# Changing a nanobody against RNA polymerase subunit sigma-24

The target was RNA polymerase subunit sigma-24 from Thermotogae.

Target sequence: MNDSIWEIVFRVVEGRMLAPKQVHKLWAARERIEQHTESMIFSTSSIIYLQKDRIEPNEKITKDASAVRVLEIMDQAMESLTDEDRRAWGWRYSEGMTLEEVGQMITDAPRGCRDAVTFWRMKAKRKLDHVALVLARKMWRGA

Starting nanobody, numbered sequentially along the chain: DVQLQASGGGSVQAGGSLRLSCVASQNSSDIDYAGWYRQVPGSQRERVALIYRTRTPYAGSVEGRFTISRDNAKNSIYLQMNNLKPEDSAVYYCRAEDGGSYWGQGTQVTVSS

Predicted complex (target, then binder):
Amino acid sequence: MNDSIWEIVFRVVEGRMLAPKQVHKLWAARERIEQHTESMIFSTSSIIYLQKDRIEPNEKITKDASAVRVLEIMDQAMESLTDEDRRAWGWRYSEGMTLEEVGQMITDAPRGCRDAVTFWRMKAKRKLDHVALVLARKMWRGA
Amino acid sequence: DVQLQASGGGSVQAGGSLRLSCVASQNSSDIDYAGWYRQVPGSQRERVALIYRTRTPYAGSVEGRFTISRDNAKNSIYLQMNNLKPEDSAVYYCRAEDGGSYWGQGTQVTVSS
Repeated sequence: MNDSIWEIVFRVVEGRMLAPKQVHKLWAARERIEQHTESMIFSTSSIIYLQKDRIEPNEKITKDASAVRVLEIMDQAMESLTDEDRRAWGWRYSEGMTLEEVGQMITDAPRGCRDAVTFWRMKAKRKLDHVALVLARKMWRGA
Repeated sequence: DVQLQASGGGSVQAGGSLRLSCVASQNSSDIDYAGWYRQVPGSQRERVALIYRTRTPYAGSVEGRFTISRDNAKNSIYLQMNNLKPEDSAVYYCRAEDGGSYWGQGTQVTVSS
């Protein structure tokens, strides 16, 4: 399923539940989403003026409002994670660590492991997919 | 707030050793994790070594040559750098995380061939 980031953003704002893959995409695209709020913040007085004159916002305005709302929902979900889950998620998406690096922060490779890189990547993926599911549930509003 | 002071950089010939120190100016007992990063002008800052609880992951390029350690009594983390290579030349920064992210000023390491 090839969802654009804006389909995912709208899905969250509409209160619909995300699949774990969509949660990963949402956090991977956070900086792009923030750029839409920076534009809106920069022209706040213009937005207030235009809102008085508009019956239906254009697609750009809709994206800007949804960007503000989805970031609030994402931040609230992050605050509700356990310290362990929030730390792992932050290593991946705030610190930009690779799956191997996240895995190394989580666990040691088994003694005699011939492919520690694959082991660490697997452990990180399992942990991060778990956190993605938790985040999906925390963001779900039951629309 | 944690203030970090990095020191121990300098010039050394290839094959030599240096030991970097990073001292917290305030009580650092609440540090979650810490580490060393390095940056060459024109490039992105790269992770060199981290310390988190008992785990000390290293960048592949330094594994076996560098050792990170921590001394909570001295509010310090260290990076022992052995068998230095010219490609290790960079400004080295220490970092601490305790809910907020704090960075030292950096210390220059120059390795001559």

All structures and binding outcomes here were predicted by computation, and none came from an assay.

## The helical face at target R87, W91 and E95

The first mutant changed L to M at position 50, Y to F at 52 and R to K at 95. Computed against the starting nanobody, it was positive for binding. In the binder's CDR2, M50 kept leucine's contact with target M105 and also reached M97, as suits a long, flexible side chain among methionines. F52 still lay against target R87 and W91, but gave up tyrosine's hydrogen bond to R87 and its contact with M105. In CDR3, K95 preserved the salt bridge to target E95, and binder Y33 now packed against that glutamate too. No single change could be credited, and all three went into the template, the best design so far.

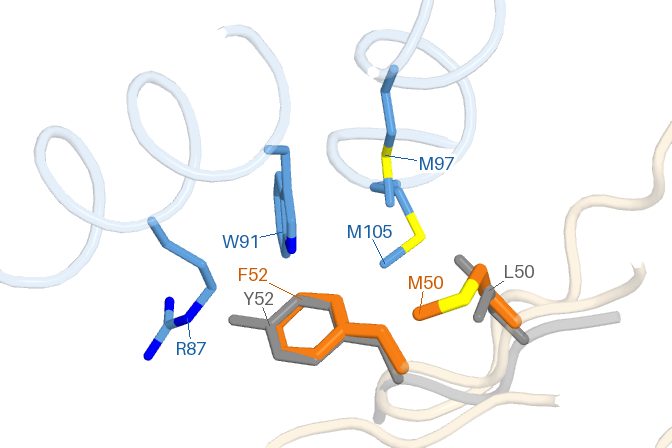
Y to F at 52 and L to M at 50 near target R87, W91, M97 and M105, with old side chains gray, new ones orange and target residues blue. Throughout, dashed lines are the polar contacts of just the one model drawn; the description keeps to bonds found in a majority of the models.

Putting D to L at position 32, Y to S at 33 and F to V at 52 into the template made predicted affinity fall sharply. No reliable pose emerged. In CDR1, D32 had formed a salt bridge with target R87, which leucine cannot do. The binder's rings at 33 and 52 had both rested on target W91, and the small replacements probably left it poorly covered.

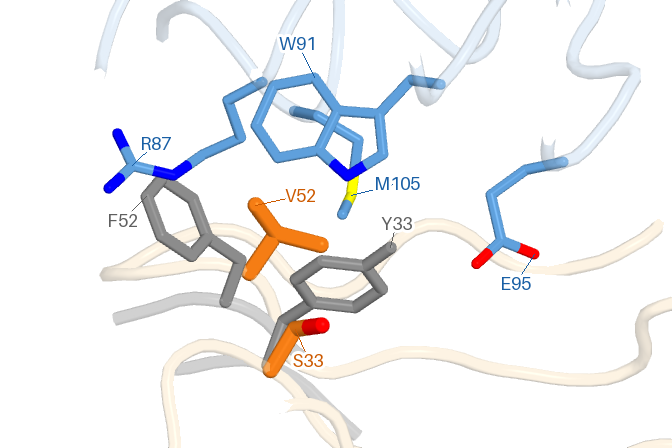
F to V at 52 and Y to S at 33, laid onto the template's pose, near target R87, W91 and E95.

If I had to sum up D to E at position 32 with Y to V at 33, the prediction would be much worse. The model could not place this mutant with confidence. Glutamate kept the charge facing target R87, but on a longer side chain, while valine had neither tyrosine's broad ring for W91 nor its hydroxyl for E95. Conserving the charge was not enough in this pairing.

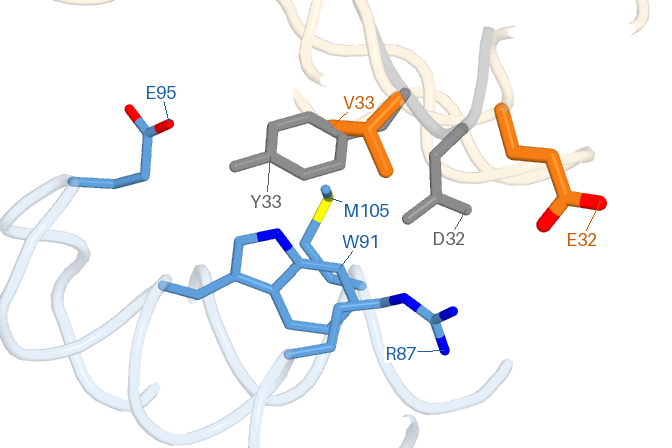
Y to V at 33 and D to E at 32, laid onto the template's pose, near target R87, W91 and E95.

## CDR2 and the target's 105–108 stretch

The binder with Y to F at position 33, F to Y at 52 and R to K at 55 was predicted to underperform the template by far. Although each change looked conservative, the pose became uncertain. F33 could not hydrogen-bond to target E95. Binder R55 had lain along target M105, I106 and T107 and hydrogen-bonded to the backbone of I106, an arrangement that lysine may not reproduce without arginine's flat guanidinium group.

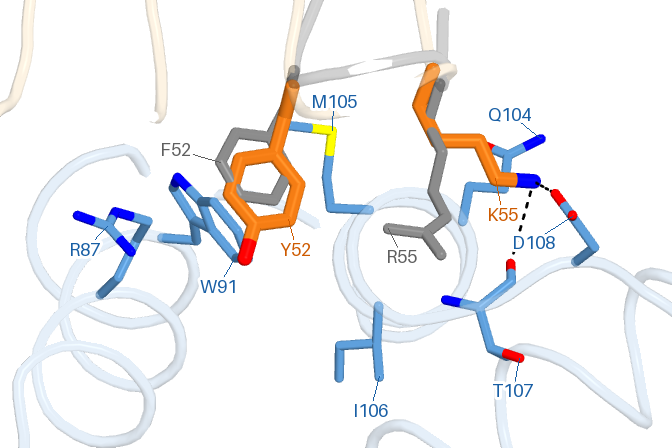
R to K at 55 and F to Y at 52 near target R87, W91 and residues 104–108.

Next came R to L at position 55 with K to N at 95. Against the template, the computed result was strongly negative for binding, with no dependable pose. Leucine's side chain could not donate a hydrogen bond to target I106, and neutral asparagine could not form a salt bridge with target E95. Either loss may have mattered.

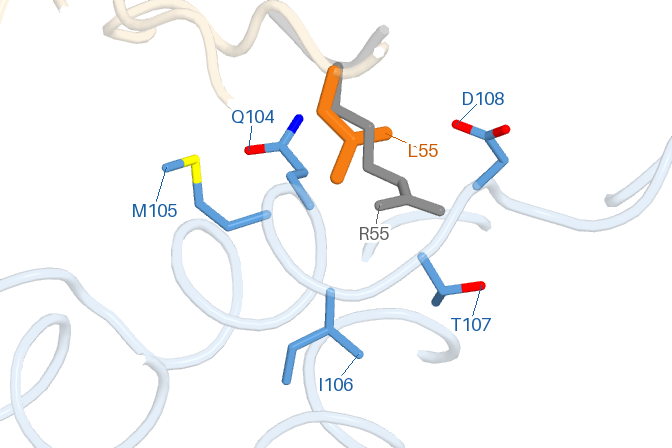
R to L at 55, laid onto the template's pose, near target M105, I106, T107 and D108.

When F to W at position 52 and S to D at 101 went into the binder, expected affinity dropped steeply. W52 kept target R87 and W91 and added M105. Binder E97 also gained a salt bridge to R87, and binder R53 no longer sat near that like charge. However, binder D101 put a negative charge beside target E95, where serine had made no lasting contact, and R55 lost its hydrogen bond to target I106. These costs may have outweighed the new contacts.

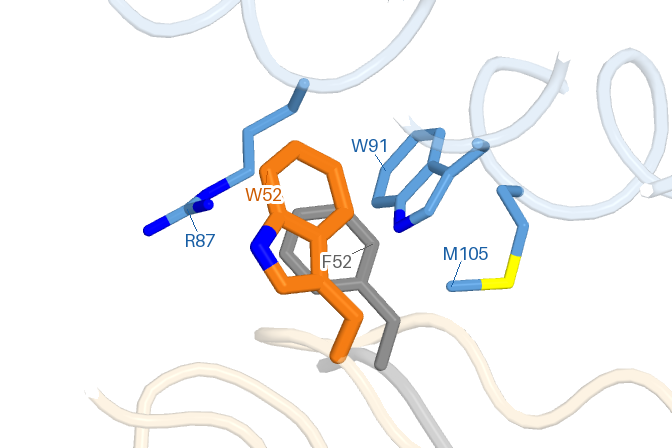
F to W at 52 near target R87, W91 and M105.

For F to W at position 52 paired with R to L at 55, the predicted verdict was far worse. This time the model found no convincing pose. The previous mutant had docked with W52, which cast suspicion on the loss of arginine's hold on target residues 105–107, though it did not clear the bulkier ring.

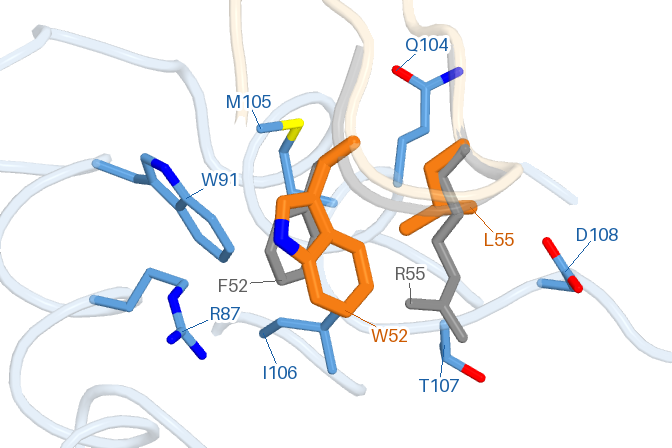
R to L at 55 and F to W at 52, laid onto the template's pose, near target R87, W91 and residues 104–108.

The mutant with F to Y at position 52, R to T at 53 and R to I at 55 trailed the template badly in the prediction. Its placement was unresolved. Removing binder R53 should have eased repulsion from target R87, and Y52 had been accommodated in the starting design. The likelier problem was isoleucine, which is short, branched and unable to replace arginine's hydrogen bond to target I106.

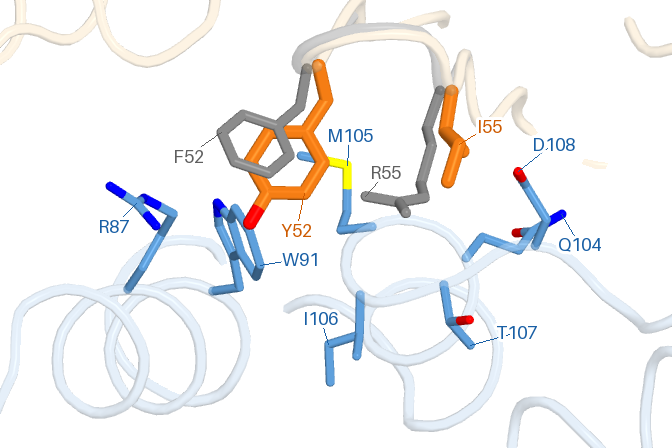
R to I at 55 and F to Y at 52, laid onto the template's pose, near target R87, W91 and residues 104–108.

Changing R to K at position 55 and K to R at 95 was computed to be heavily negative for binding. Both charges were conserved, yet no trustworthy pose remained. Since binder R95 had paired with target E95 in the starting design, the result suggested that position 55 needed arginine's shape and hydrogen bonding as well as its charge.

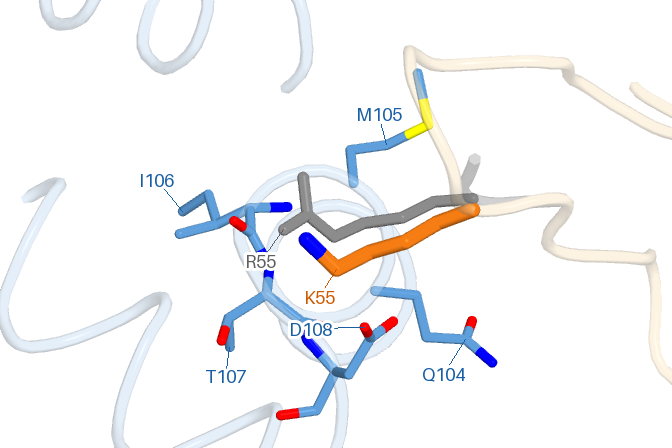
R to K at 55, laid onto the template's pose, near target M105, I106, T107 and D108.

## Both sides of the interface, from target R87 to M105

With D to Q at position 32 and F to L at 52, modelled affinity fell a long way. The binder had no well-defined position on the target. Glutamine removed the charge that paired with target R87, and leucine removed the flat ring lying against R87 and W91, so the mutant may have loosened its grip on that arginine from both positions.

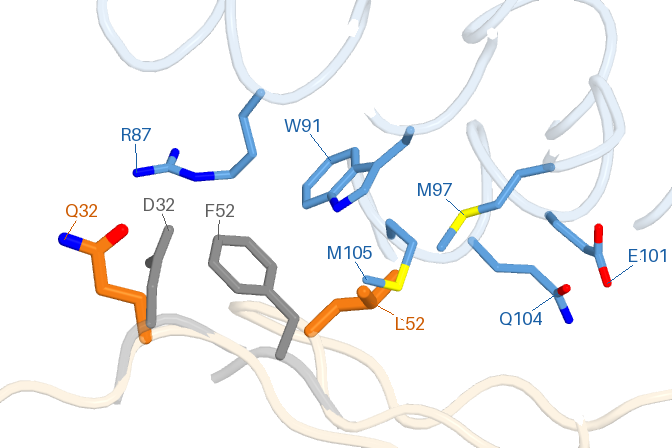
F to L at 52 and D to Q at 32, laid onto the template's pose, near target R87, W91 and M105.

In short, R to Y at position 53 with R to Q at 55 was predicted to be much worse. Again the pose was uncertain. Y53 removed a positive charge near target R87, but any benefit was hidden. Glutamine can donate hydrogen bonds, yet at 55 it may have been too short to span target residues 105–107 as arginine had.

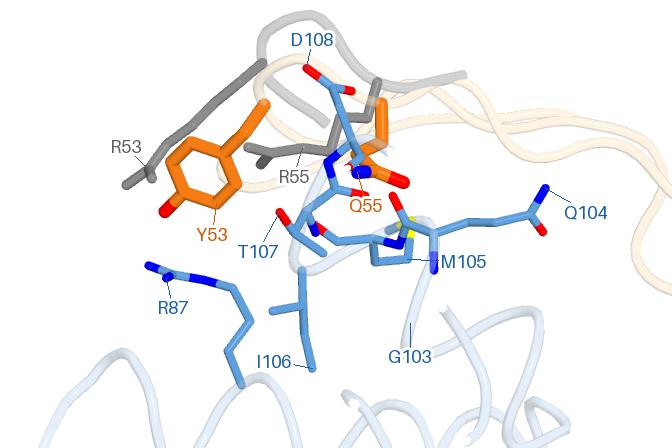
R to Q at 55 and R to Y at 53, laid onto the template's pose, near target R87 and residues 103–108.

The binder with Y to W at position 33 and T to G at 54 was predicted to outbind the template. W33 lost tyrosine's hydrogen bond to target E95, but still packed against W91 and E95 and extended to M105. A broad aromatic surface therefore seemed able to make up for that bond. Position 54 made no consistent target contact before or after, though glycine might have helped by relaxing the CDR2 backbone. The template took on both changes.

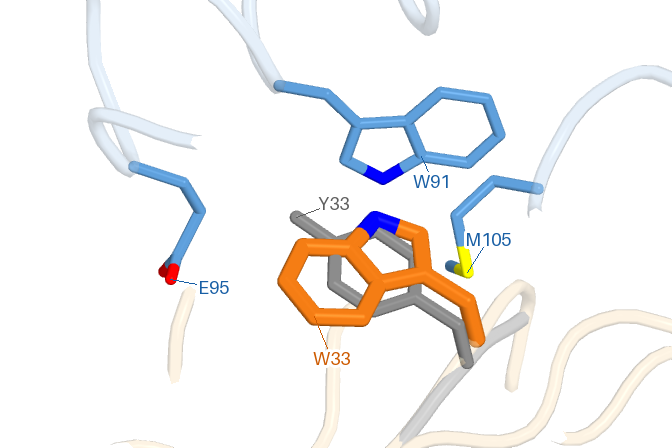
Y to W at 33 near target W91, E95 and M105.

Measured against this new template only by computation, D to R at position 32 with P to G at 57 was strongly negative for binding. No credible pose was found. Binder D32 had both packed against target R87 and paired with its charge, whereas arginine would be expected to repel it. Glycine also removed the proline ring that had rested on target Q104 and M105.

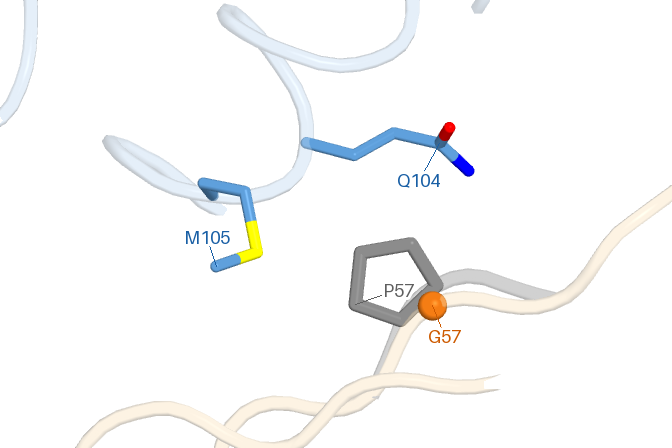
P to G at 57, laid onto the template's pose, near target Q104 and M105.

Introducing W to S at position 33, F to L at 52 and P to N at 57 lowered predicted affinity greatly. The binder settled in a different pose. S33 only grazed target Q104, and L52 left R87 and W91 for M97, E101, Q104 and M105. Binder N57 now lay against target W91 and hydrogen-bonded to the backbone of M105. Losing both rings probably removed what had held the original orientation, and the new contacts did not compensate.

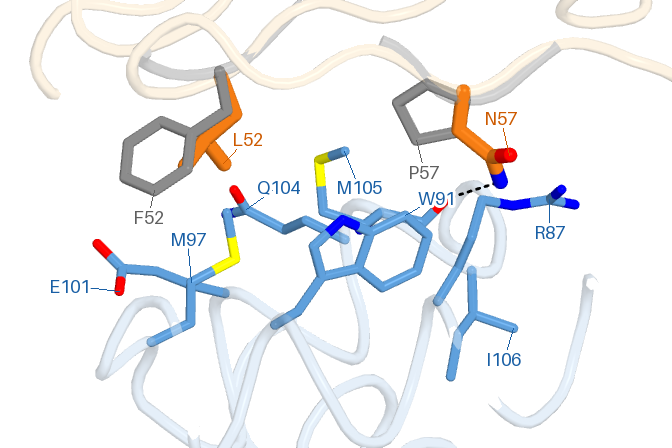
F to L at 52 and P to N at 57, with the template laid onto the new pose, near target W91, M97, E101, Q104 and M105.

## The edge at target E101 and Q104

Summed up briefly, D to S at position 32 with R to K at 53 was far worse in the prediction. S32 had no stable contact in place of aspartate's salt bridge to target R87. Position 53, formerly near R87, now formed a salt bridge with target E101. That switch suggested that the binder had shifted, perhaps for want of the aspartate.

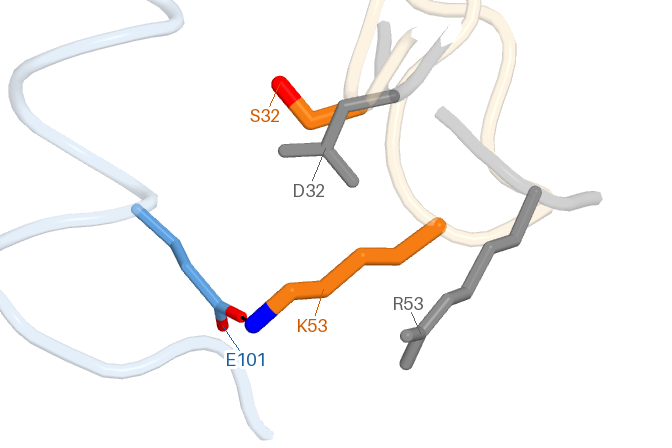
R to K at 53 and D to S at 32, with the template laid onto the new pose, near target E101.

The binder with P to V at position 57 and Y to H at 58 was expected to bind more tightly than the template. V57 kept proline's contacts with target Q104 and M105 and added E101, so a compact, branched side chain seemed to fit this helix surface. Binder H58 just brushed target E101, where tyrosine had made no regular contact. Elsewhere, binder M50 gained packing against target E95, while W33 lost M105. Both changes were kept, with their separate contributions unknown.

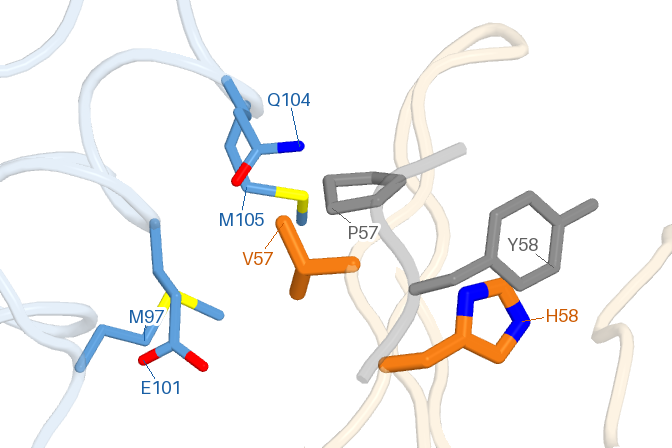
P to V at 57 and Y to H at 58 near target M97, E101, Q104 and M105.

## What this target wants from a binder

That mutant was the best design overall and was predicted to bind far better than the start, with a confidently modelled interface. It carried W33, M50, F52, G54, V57, H58 and K95.

Final sequence: DVQLQASGGGSVQAGGSLRLSCVASQNSSDIDWAGWYRQVPGSQRERVAMIFRGRTVHAGSVEGRFTISRDNAKNSIYLQMNNLKPEDSAVYYCKAEDGGSYWGQGTQVTVSS

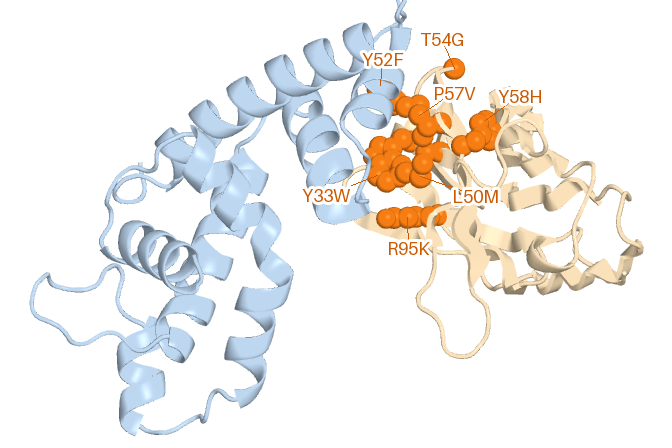
The whole final complex, with the target pale blue, the binder pale orange and the side chains that differ from the start as orange spheres.

The predictions favored a core of aromatic and nonpolar side chains. Binder W33 and F52 covered target R87 and W91, M50 lay against target M97 and M105, and V57 met target E101, Q104 and M105.

Around that core, they favored specific polar partners. Binder D32 paired with target R87, while K95 and framework Y37 engaged target E95. Framework R47, which was never changed, bonded to the backbone of target E95 and G96 and paired with E101. Binder R55 followed target residues 105–107, hydrogen-bonded to I106 and, in the final model, formed a salt bridge with D108.

The predictions argued against replacing binder D32 or R55, even with the same charge, against trading the rings at 33 and 52 for smaller side chains, and against adding an acid near target E95. Every mutant that did so was computed to be far worse, although each carried more than one change, so these remain inferences.